The surface that the binder covers on this target, the toxin RelE from an unclassified *Sphingomonas*, is built from a strand near the start of the chain and two helices. RelE toxins are known for cutting messenger RNA on the ribosome. The target sequence was: MPGLIWTASALRDLADLDTYLIEQDAGSSAVRILDSVSAAAGRLCEYPGIGRSLGENVRVWRVFGTPYVLLYTIEQEEVAIVRVLHERRNWRDDGFSRA

The strand, G3 to W6, offered backbone groups for pairing, with E78 on a neighbouring strand. The first helix presented a greasy stripe, A8, L11, L14, A15 and I22, interrupted by the acidic D18. The second added A30, V31 and L34, with the acidic D35 beside them. A partner therefore had to satisfy exposed backbone, cover hydrophobic side chains and answer scattered negative charge.

The binder was a 94-residue miniprotein with a short sheet and three helices. Its starting sequence was: MLRFEITPNEFILRYGGRYLRVDNMEDDDGRWISQLLFMMALIDFAGDVDFDDDEFEQVKRIFDEFAKRNGDKEFARRIFERFRERLEEIRRRR

Backbone model:
Amino acid sequence: MPGLIWTASALRDLADLDTYLIEQDAGSSAVRILDSVSAAAGRLCEYPGIGRSLGENVRVWRVFGTPYVLLYTIEQEEVAIVRVLHERRNWRDDGFSRA
Amino acid sequence: MLRFEITPNEFILRYGGRYLRVDNMEDDDGRWISQLLFMMALIDFAGDVDFDDDEFEQVKRIFDEFAKRNGDKEFARRIFERFRERLEEIRRRR
Repeated sequence: MPGLIWTASALRDLADLDTYLIEQDAGSSAVRILDSVSAAAGRLCEYPGIGRSLGENVRVWRVFGTPYVLLYTIEQEEVAIVRVLHERRNWRDDGFSRA
Repeated sequence: MLRFEITPNEFILRYGGRYLRVDNMEDDDGRWISQLLFMMALIDFAGDVDFDDDEFEQVKRIFDEFAKRNGDKEFARRIFERFRERLEEIRRRR
């Protein structure tokens, strides 16, 4: 039975994204992006293993139609969304690149 | 049947054997996004939900408080309009 968890760190990422989209005068895109993020999280709930493994129990899944990815973990059939990141920028900065 | 629970630490939604948990952030800067995701889930699952009167009033209070506090947030403003439309639809069906 799948459960979906939005962690505080992922929530902070979404709040920051809202601020960014306001600054870019991209209000019409904001709802579409939020809808896409929510749908991607729901799909992970149905198919938790579909994302690519990054090691250390972390997986990544691209949010269709946006430049964003979800970083998540799976424990006991619960999917925990840990981060919402721009696909090119933030997860490289977190050291997930091969050293 | 939809069930939901609001605590100091989390919002929980249960429907059809599925469940959603959203951490309730401690500071005001992030608390609104917790409420937003919870309300989006209510909108998405509300199509098959038969709210009783107490549940309807609790949902309405959540959205009224959200709208009062967060009218300056782009995600919040857009979701508030979608919820208002959904709430009117639910009221007409009852």

Every structure and every verdict on binding given here was computed, and none was measured. The starting design could not be placed on the target with any certainty, so its contacts were unknown. Each step was compared with the incumbent, the best design up to that point.

The first step combined S34→W on helix 1 with R82→Y on helix 3. Both put an aromatic ring where a polar or charged side chain had been, and no contact could be assigned to either original residue. The double mutant underperformed the incumbent in silico, and the starting design was kept. The new side chains had no reliable placement either, so the contacts offer no explanation.

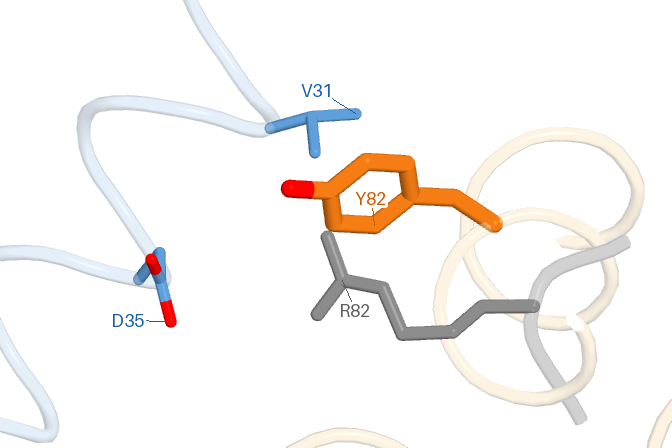
R82→Y on the binder near target residues V31 and D35, with the old side chain in gray, the new one in orange and the target's residues in blue. Each close-up shows one of several predicted models, with close polar atoms joined by dashes; only those that persist from model to model count as bonds in the text.

The second step joined M25→S, in a loop, to R78→E, on helix 3. One mutation replaced a hydrophobic side chain with a small polar one, and the other reversed a charge. Again, neither original residue had a dependable contact. The model expected binding to be about the same, and the incumbent stayed. With no trustworthy pose before or after, the result says little about either position.

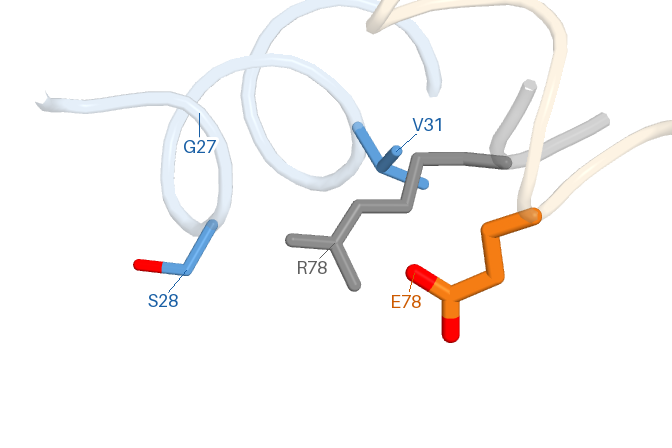
R78→E on the binder near target residues G27, S28 and V31.

The third step changed two neighbours around the start of helix 3, K73→Y and F75→R. The first exchanged a positive charge for an aromatic ring, the second did the reverse, and neither position had a known contact. The pair was expected to be a far stronger binder and became the incumbent. The complex now had a confident pose. R75 formed a salt bridge with D18, hydrogen-bonded to the backbone of G27 and packed against I22 and G27, while Y73 lightly brushed D18 and I22. Opposite charges probably explain part of the gain, though the two mutations were not separated.

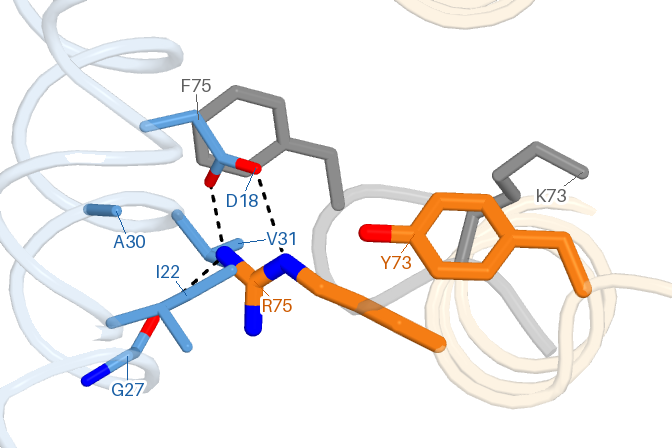
F75→R and K73→Y near target residues D18, I22, G27, A30 and V31, with the old binder laid onto the new pose.

The fourth step was L20→M/M40→F. L20, on strand 3, packed against L4 of the target; M40, on helix 1, lay against L34, D35 and S38. The variant was much less likely to bind, by the model, and was dropped. Its confident pose disappeared, taking both sets of contacts with it. The rigid ring at position 40 may have fitted less well than flexible methionine, but L20→M could equally have contributed.

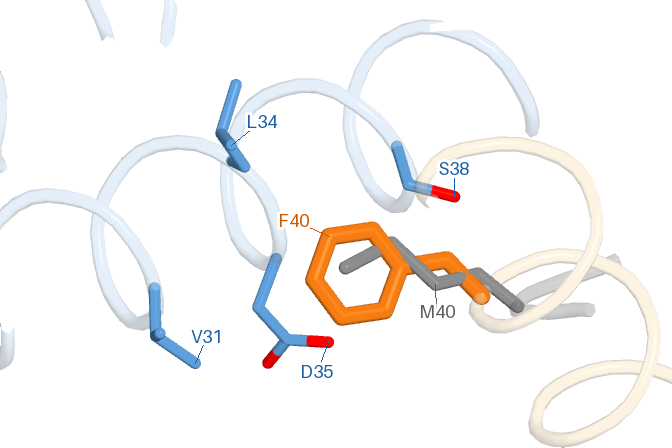
M40→F on the binder near target residues V31, L34, D35 and S38.

The fifth step made three mutations, G30→V, F56→Y and R75→Y. G30 only grazed A15, F56 had no steady contact with the target, and R75 held the salt bridge with D18 along with its contacts to I22 and G27. The modelled interface deteriorated drastically, and the incumbent was retained. No confident pose survived. Tyrosine cannot supply arginine's positive charge opposite D18, a likely contributor, although the other two changes cannot be cleared.

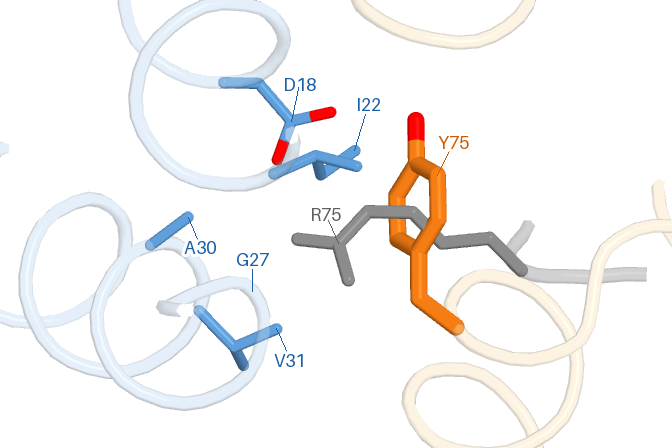
R75→Y near target residues D18, I22, G27, A30 and V31, with the variant laid onto the earlier design's pose.

In the sixth step, W32→H was paired with R82→Y, both on helices. W32 packed against D18, and R82 lightly touched V31. Together they were expected to hurt binding badly, and neither was kept. H32 had no steady contact, whereas Y82 still met V31 and now grazed D35. Elsewhere Y19 gained packing and a hydrogen bond with E78, and I33 reached D18, but R75 lost its contacts with G27. The smaller histidine probably covered less of the surface than tryptophan, though the pair was not split.

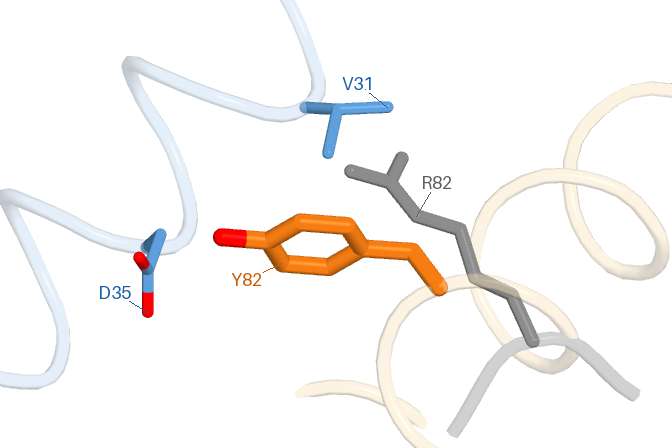
R82→Y on the binder near target residues V31 and D35.

The seventh step combined D23→E with I33→M and L37→M. D23, on strand 3, paired with W6 through its backbone, hydrogen-bonded to the backbone of A8 through its side chain, and packed against W6, T7 and A8. On helix 1, I33 packed against L14 and A15, and L37 against W6, L11 and L14. This variant far outperformed the incumbent in silico and replaced it. E23 kept both hydrogen bonds and its packing on T7 and A8; M33 added L34, and M37 added S38. The longer, flexible methionines may have covered more of the helical surface, but the gain belongs to the set.

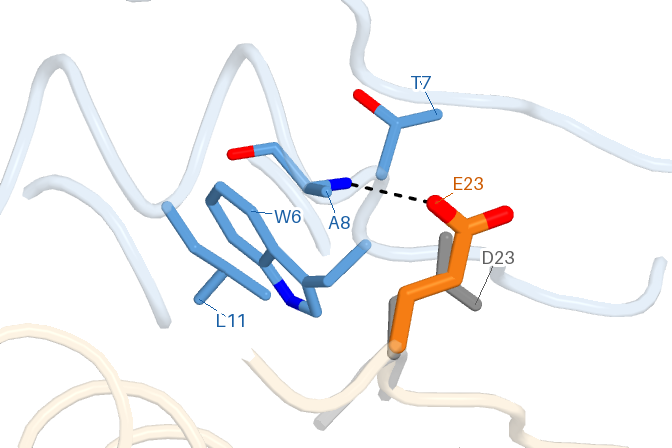
D23→E on the binder near target residues W6, T7, A8 and L11.

The eighth step was R18→M/E23→I/Y73→F. R18 packed against M1, E23 had the contacts just described, and Y73 brushed I22. The triple mutant was expected to be a weaker binder, so the incumbent stood. M18 moved to P2 and C45, and F73 had no steady contact. I23 kept its backbone pairing with W6 and its packing on T7, but not the side-chain hydrogen bond to A8. Y19 gained a hydrogen bond with E78 and R82 a salt bridge with D35, while R75 lost its hydrogen bond to G27. An aliphatic side chain cannot replace glutamate's hydrogen bond, which may account for some of the loss.

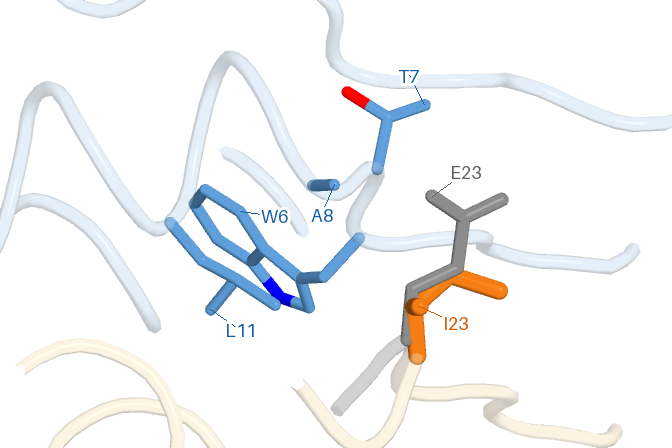
E23→I on the binder near target residues W6, T7, A8 and L11.

The ninth step placed leucine at two positions on helix 1, M33→L and D44→L. M33 packed against L14, A15 and L34; D44 only grazed S38. By the model, the double mutant was far less likely to bind, and it was rejected. The confident pose was lost, so no contacts remain to show which change mattered. Exposing a new hydrophobic side chain at position 44 is one possible cause, the loss of methionine at 33 another.

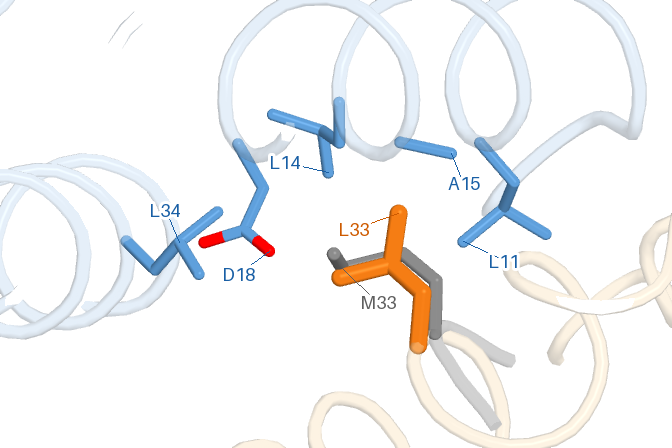
M33→L near target residues L11, L14, A15, D18 and L34, with the variant laid onto the earlier design's pose.

The tenth step also introduced two leucines, M40→L on helix 1 and F51→L in a loop. M40 packed against L34, D35 and S38, while F51 had no steady contact with the target. The modelled interface improved, and both mutations were carried forward. L40 kept the same three neighbours, L51 still touched nothing steadily, and nearby L36 now packed against L34. That extra hydrophobic contact may have helped, but the contacts do not fully explain the gain.

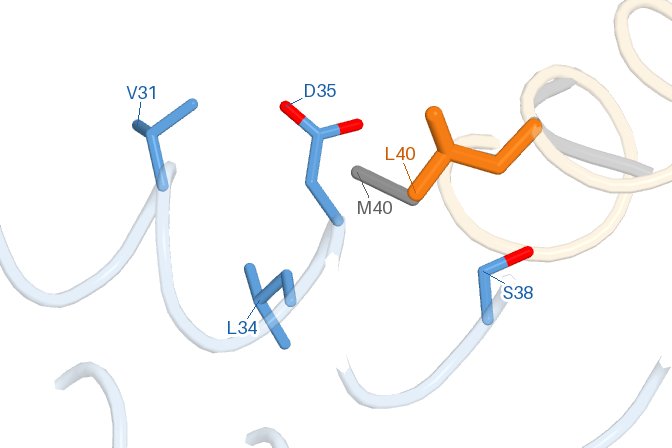
M40→L on the binder near target residues V31, L34, D35 and S38.

The eleventh step was Y19→Q/S34→L/M37→I. Y19 paired with P2 and L4 through its backbone and packed against G3 and E78. S34 grazed L11, and M37 packed against W6, L11, L14 and S38. Predicted binding fell severely, and the incumbent was unchanged. No confident pose remained. Glutamine lacks tyrosine's aromatic surface, and isoleucine is less flexible than methionine; either could have mattered, and the step does not tell them apart.

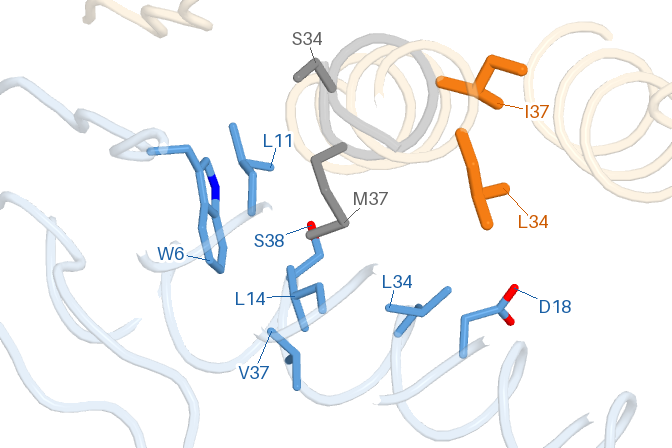
M37→I and S34→L near target residues W6, L11, L14, D18, L34, V37 and S38, with the variant laid onto the earlier design's pose.

The twelfth step combined G17→E, in a loop, with I79→V, on helix 3. G17 lightly touched M1 and P2, and I79 packed against V31. The variant was predicted to bind about as well as the incumbent, which was kept. E17 still grazed M1, and V79 met V31 only lightly. F83 now packed against V31, while L36 lost L34. Valine is a smaller hydrophobic side chain than isoleucine, and the new contact from F83 may have compensated.

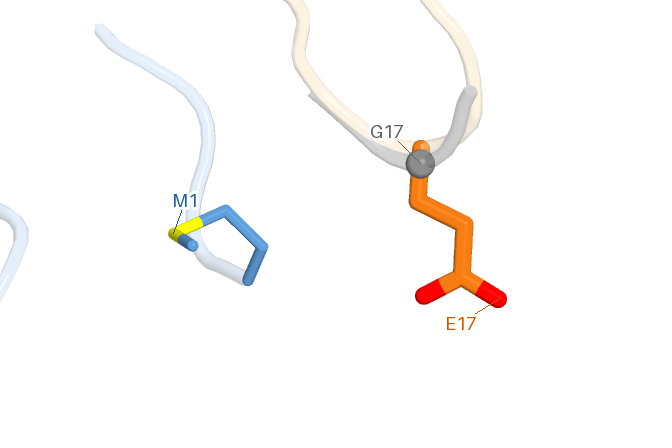
G17→E on the binder near target residue M1.

The thirteenth step brought back G17→E, this time with M1→G and E10→A. G17 again grazed M1 and P2 of the target, while the binder's own M1 and E10 had no steady contacts. The model saw no real difference, and none of the three mutations was adopted. G1 and A10 remained without steady contacts, E17 brushed the target's M1, and M25 gained packing on A8. These positions probably lay too far from the main contacts to matter much.

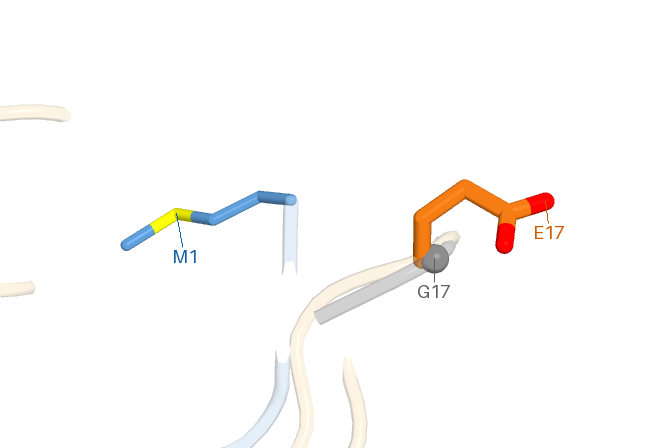
G17→E on the binder near target residue M1.

The fourteenth step was L40→F/R82→L/R86→V. L40 packed against L34, D35 and S38, R82 grazed V31, and R86 formed a salt bridge with D35. The combination was expected to hurt binding, and the incumbent held. F40 kept all three of its neighbours, but L82 and V86 had no steady contacts, and L36 no longer packed against L34. Removing the positive charge opposite D35 is a plausible reason, although the effects were not isolated.

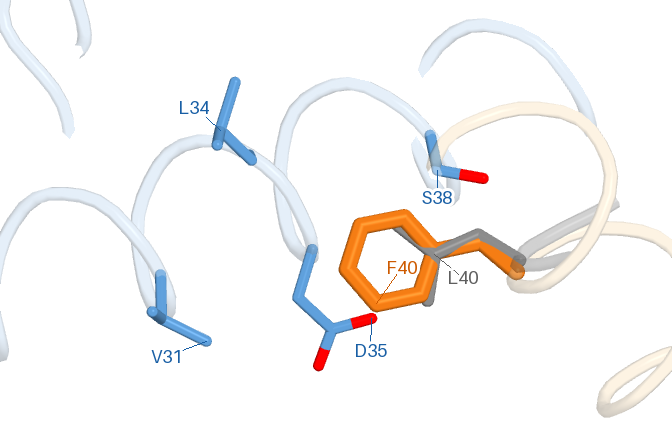
L40→F on the binder near target residues V31, L34, D35 and S38.

The fifteenth step paired M25→V with E85→R. M25 packed against L11 and R12 from its loop; E85, on helix 3, had no steady contact. In silico the variant was level with the incumbent, and it was not carried forward. V25 kept L11 but not R12, and R85 still lacked a steady partner. L36 lost L34, and L40 lost D35. Valine's remaining hydrophobic contact with L11 may have been enough at this position.

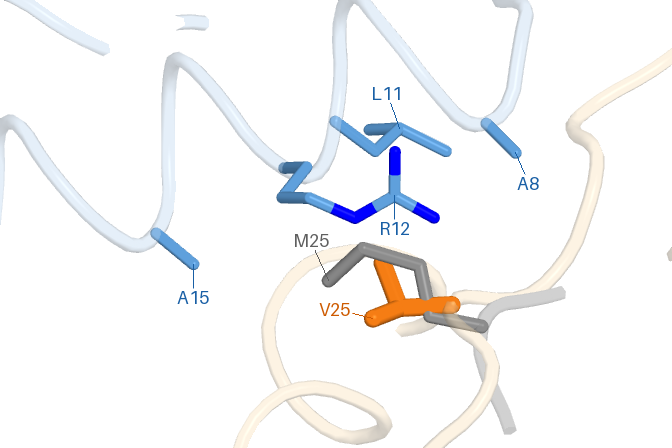
M25→V on the binder near target residues A8, L11, R12 and A15.

The sixteenth step replaced two charged residues with hydrophobic ones, E23→V and R75→M. E23 paired with W6, hydrogen-bonded to the backbone of A8 and packed against T7 and A8. R75 formed its salt bridge with D18, hydrogen-bonded to G27 and packed against I22 and G27. The double mutant underperformed by a wide margin in silico, and the incumbent remained. V23 kept the backbone pairing and packing but not the side-chain hydrogen bond, and M75 packed against V31 instead. R82 gained a salt bridge with D35, yet contacts from R21 to I5, W32 to D18 and L36 to L34 were lost. Losing polar and charged partners at both sites probably outweighed the gain.

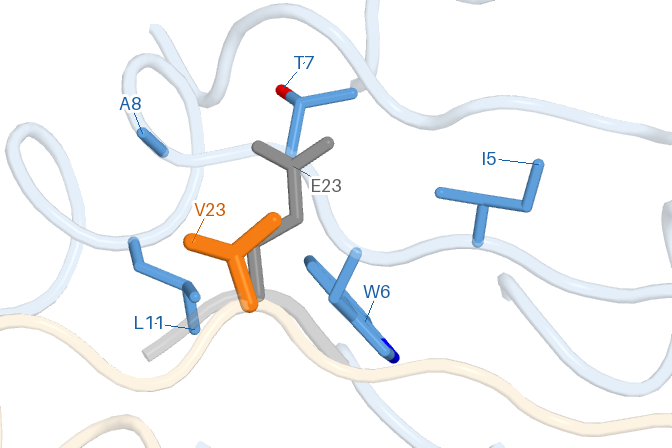
E23→V on the binder near target residues I5, W6, T7, A8 and L11.

The seventeenth step was M33→L/S34→A, on helix 1. M33 packed against L14, A15, D18 and L34, while S34 lightly touched L11. The pair was predicted to be a weaker binder, and the incumbent was kept. L33 lost only D18, and A34 still grazed L11. F83 gained V31 and D35, but V22 lost L11, L40 lost D35, R75 lost its packing on G27, and D48 came close to the like-charged E46. Leucine's shorter reach may explain the lost contact with D18, but not the whole result.

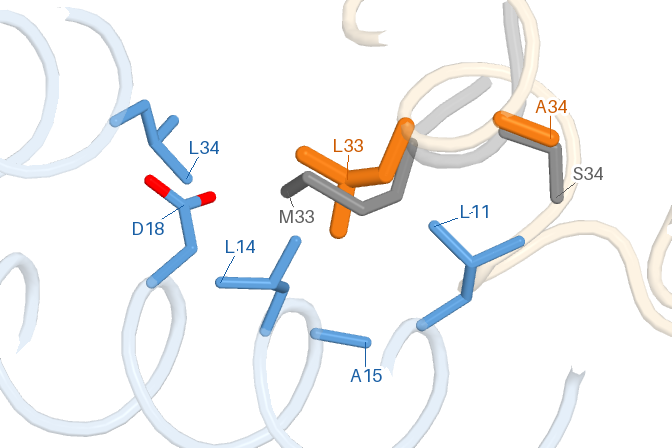
M33→L and S34→A on the binder near target residues L11, L14, A15, D18 and L34.

The best design overall was thus the one left by the tenth step, carrying K73→Y, F75→R, D23→E, I33→M, L37→M, M40→L and F51→L. It was predicted to bind far better than the starting design, with a confident pose. Its sequence was: MLRFEITPNEFILRYGGRYLRVENMEDDDGRWMSQLMFMLALIDFAGDVDLDDDEFEQVKRIFDEFAKRNGDYERARRIFERFRERLEEIRRRR

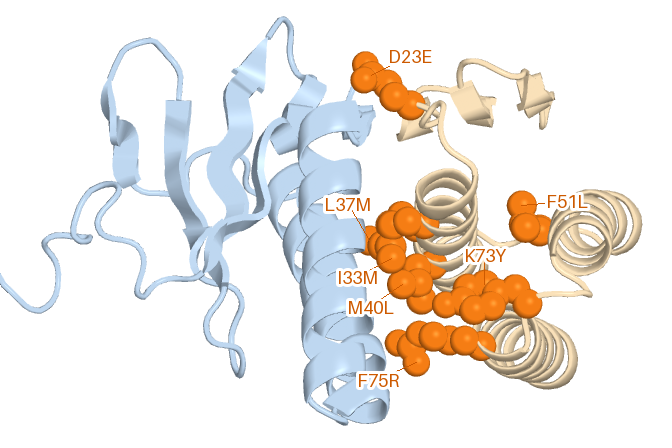
The whole final complex, with the target in pale blue, the binder in pale orange and the side chains that differ from the start as orange spheres.

Taken together, the predictions favored a binder that met this target in three ways. Along the target's strand, Y19, R21 and E23 paired with P2, L4 and W6 through their backbones. Position 23 favored an acidic side chain that could also hydrogen-bond to the backbone of A8; isoleucine and valine kept the pairing but lost that bond, in variants that ranked lower. Y19 added packing on G3 and E78, and its one replacement, glutamine, came in a combination that failed badly.

Over the helices, the predictions favored flexible or well-fitting hydrophobic side chains: methionine at 33 and 37, facing L11, L14, A15 and L34, and leucine at 40, facing L34, D35 and S38. Leucine at 33 and phenylalanine at 40 each appeared twice in weaker variants, always with other mutations. W32 against D18 also seemed worth keeping, on the evidence of a single paired test.

Against the acidic residues, positive charge was favored. R75 facing D18 had the most consistent support, since arginine arrived with a large gain and both tyrosine and methionine there accompanied large losses. R86 facing D35 was probably useful too. What the predictions advised against was giving up these charges, or the hydrogen bond from position 23, for greasy side chains. Positions 17 and 25 appeared tolerant. Because nearly every lesson comes from combined mutations, each would be best tested one residue at a time.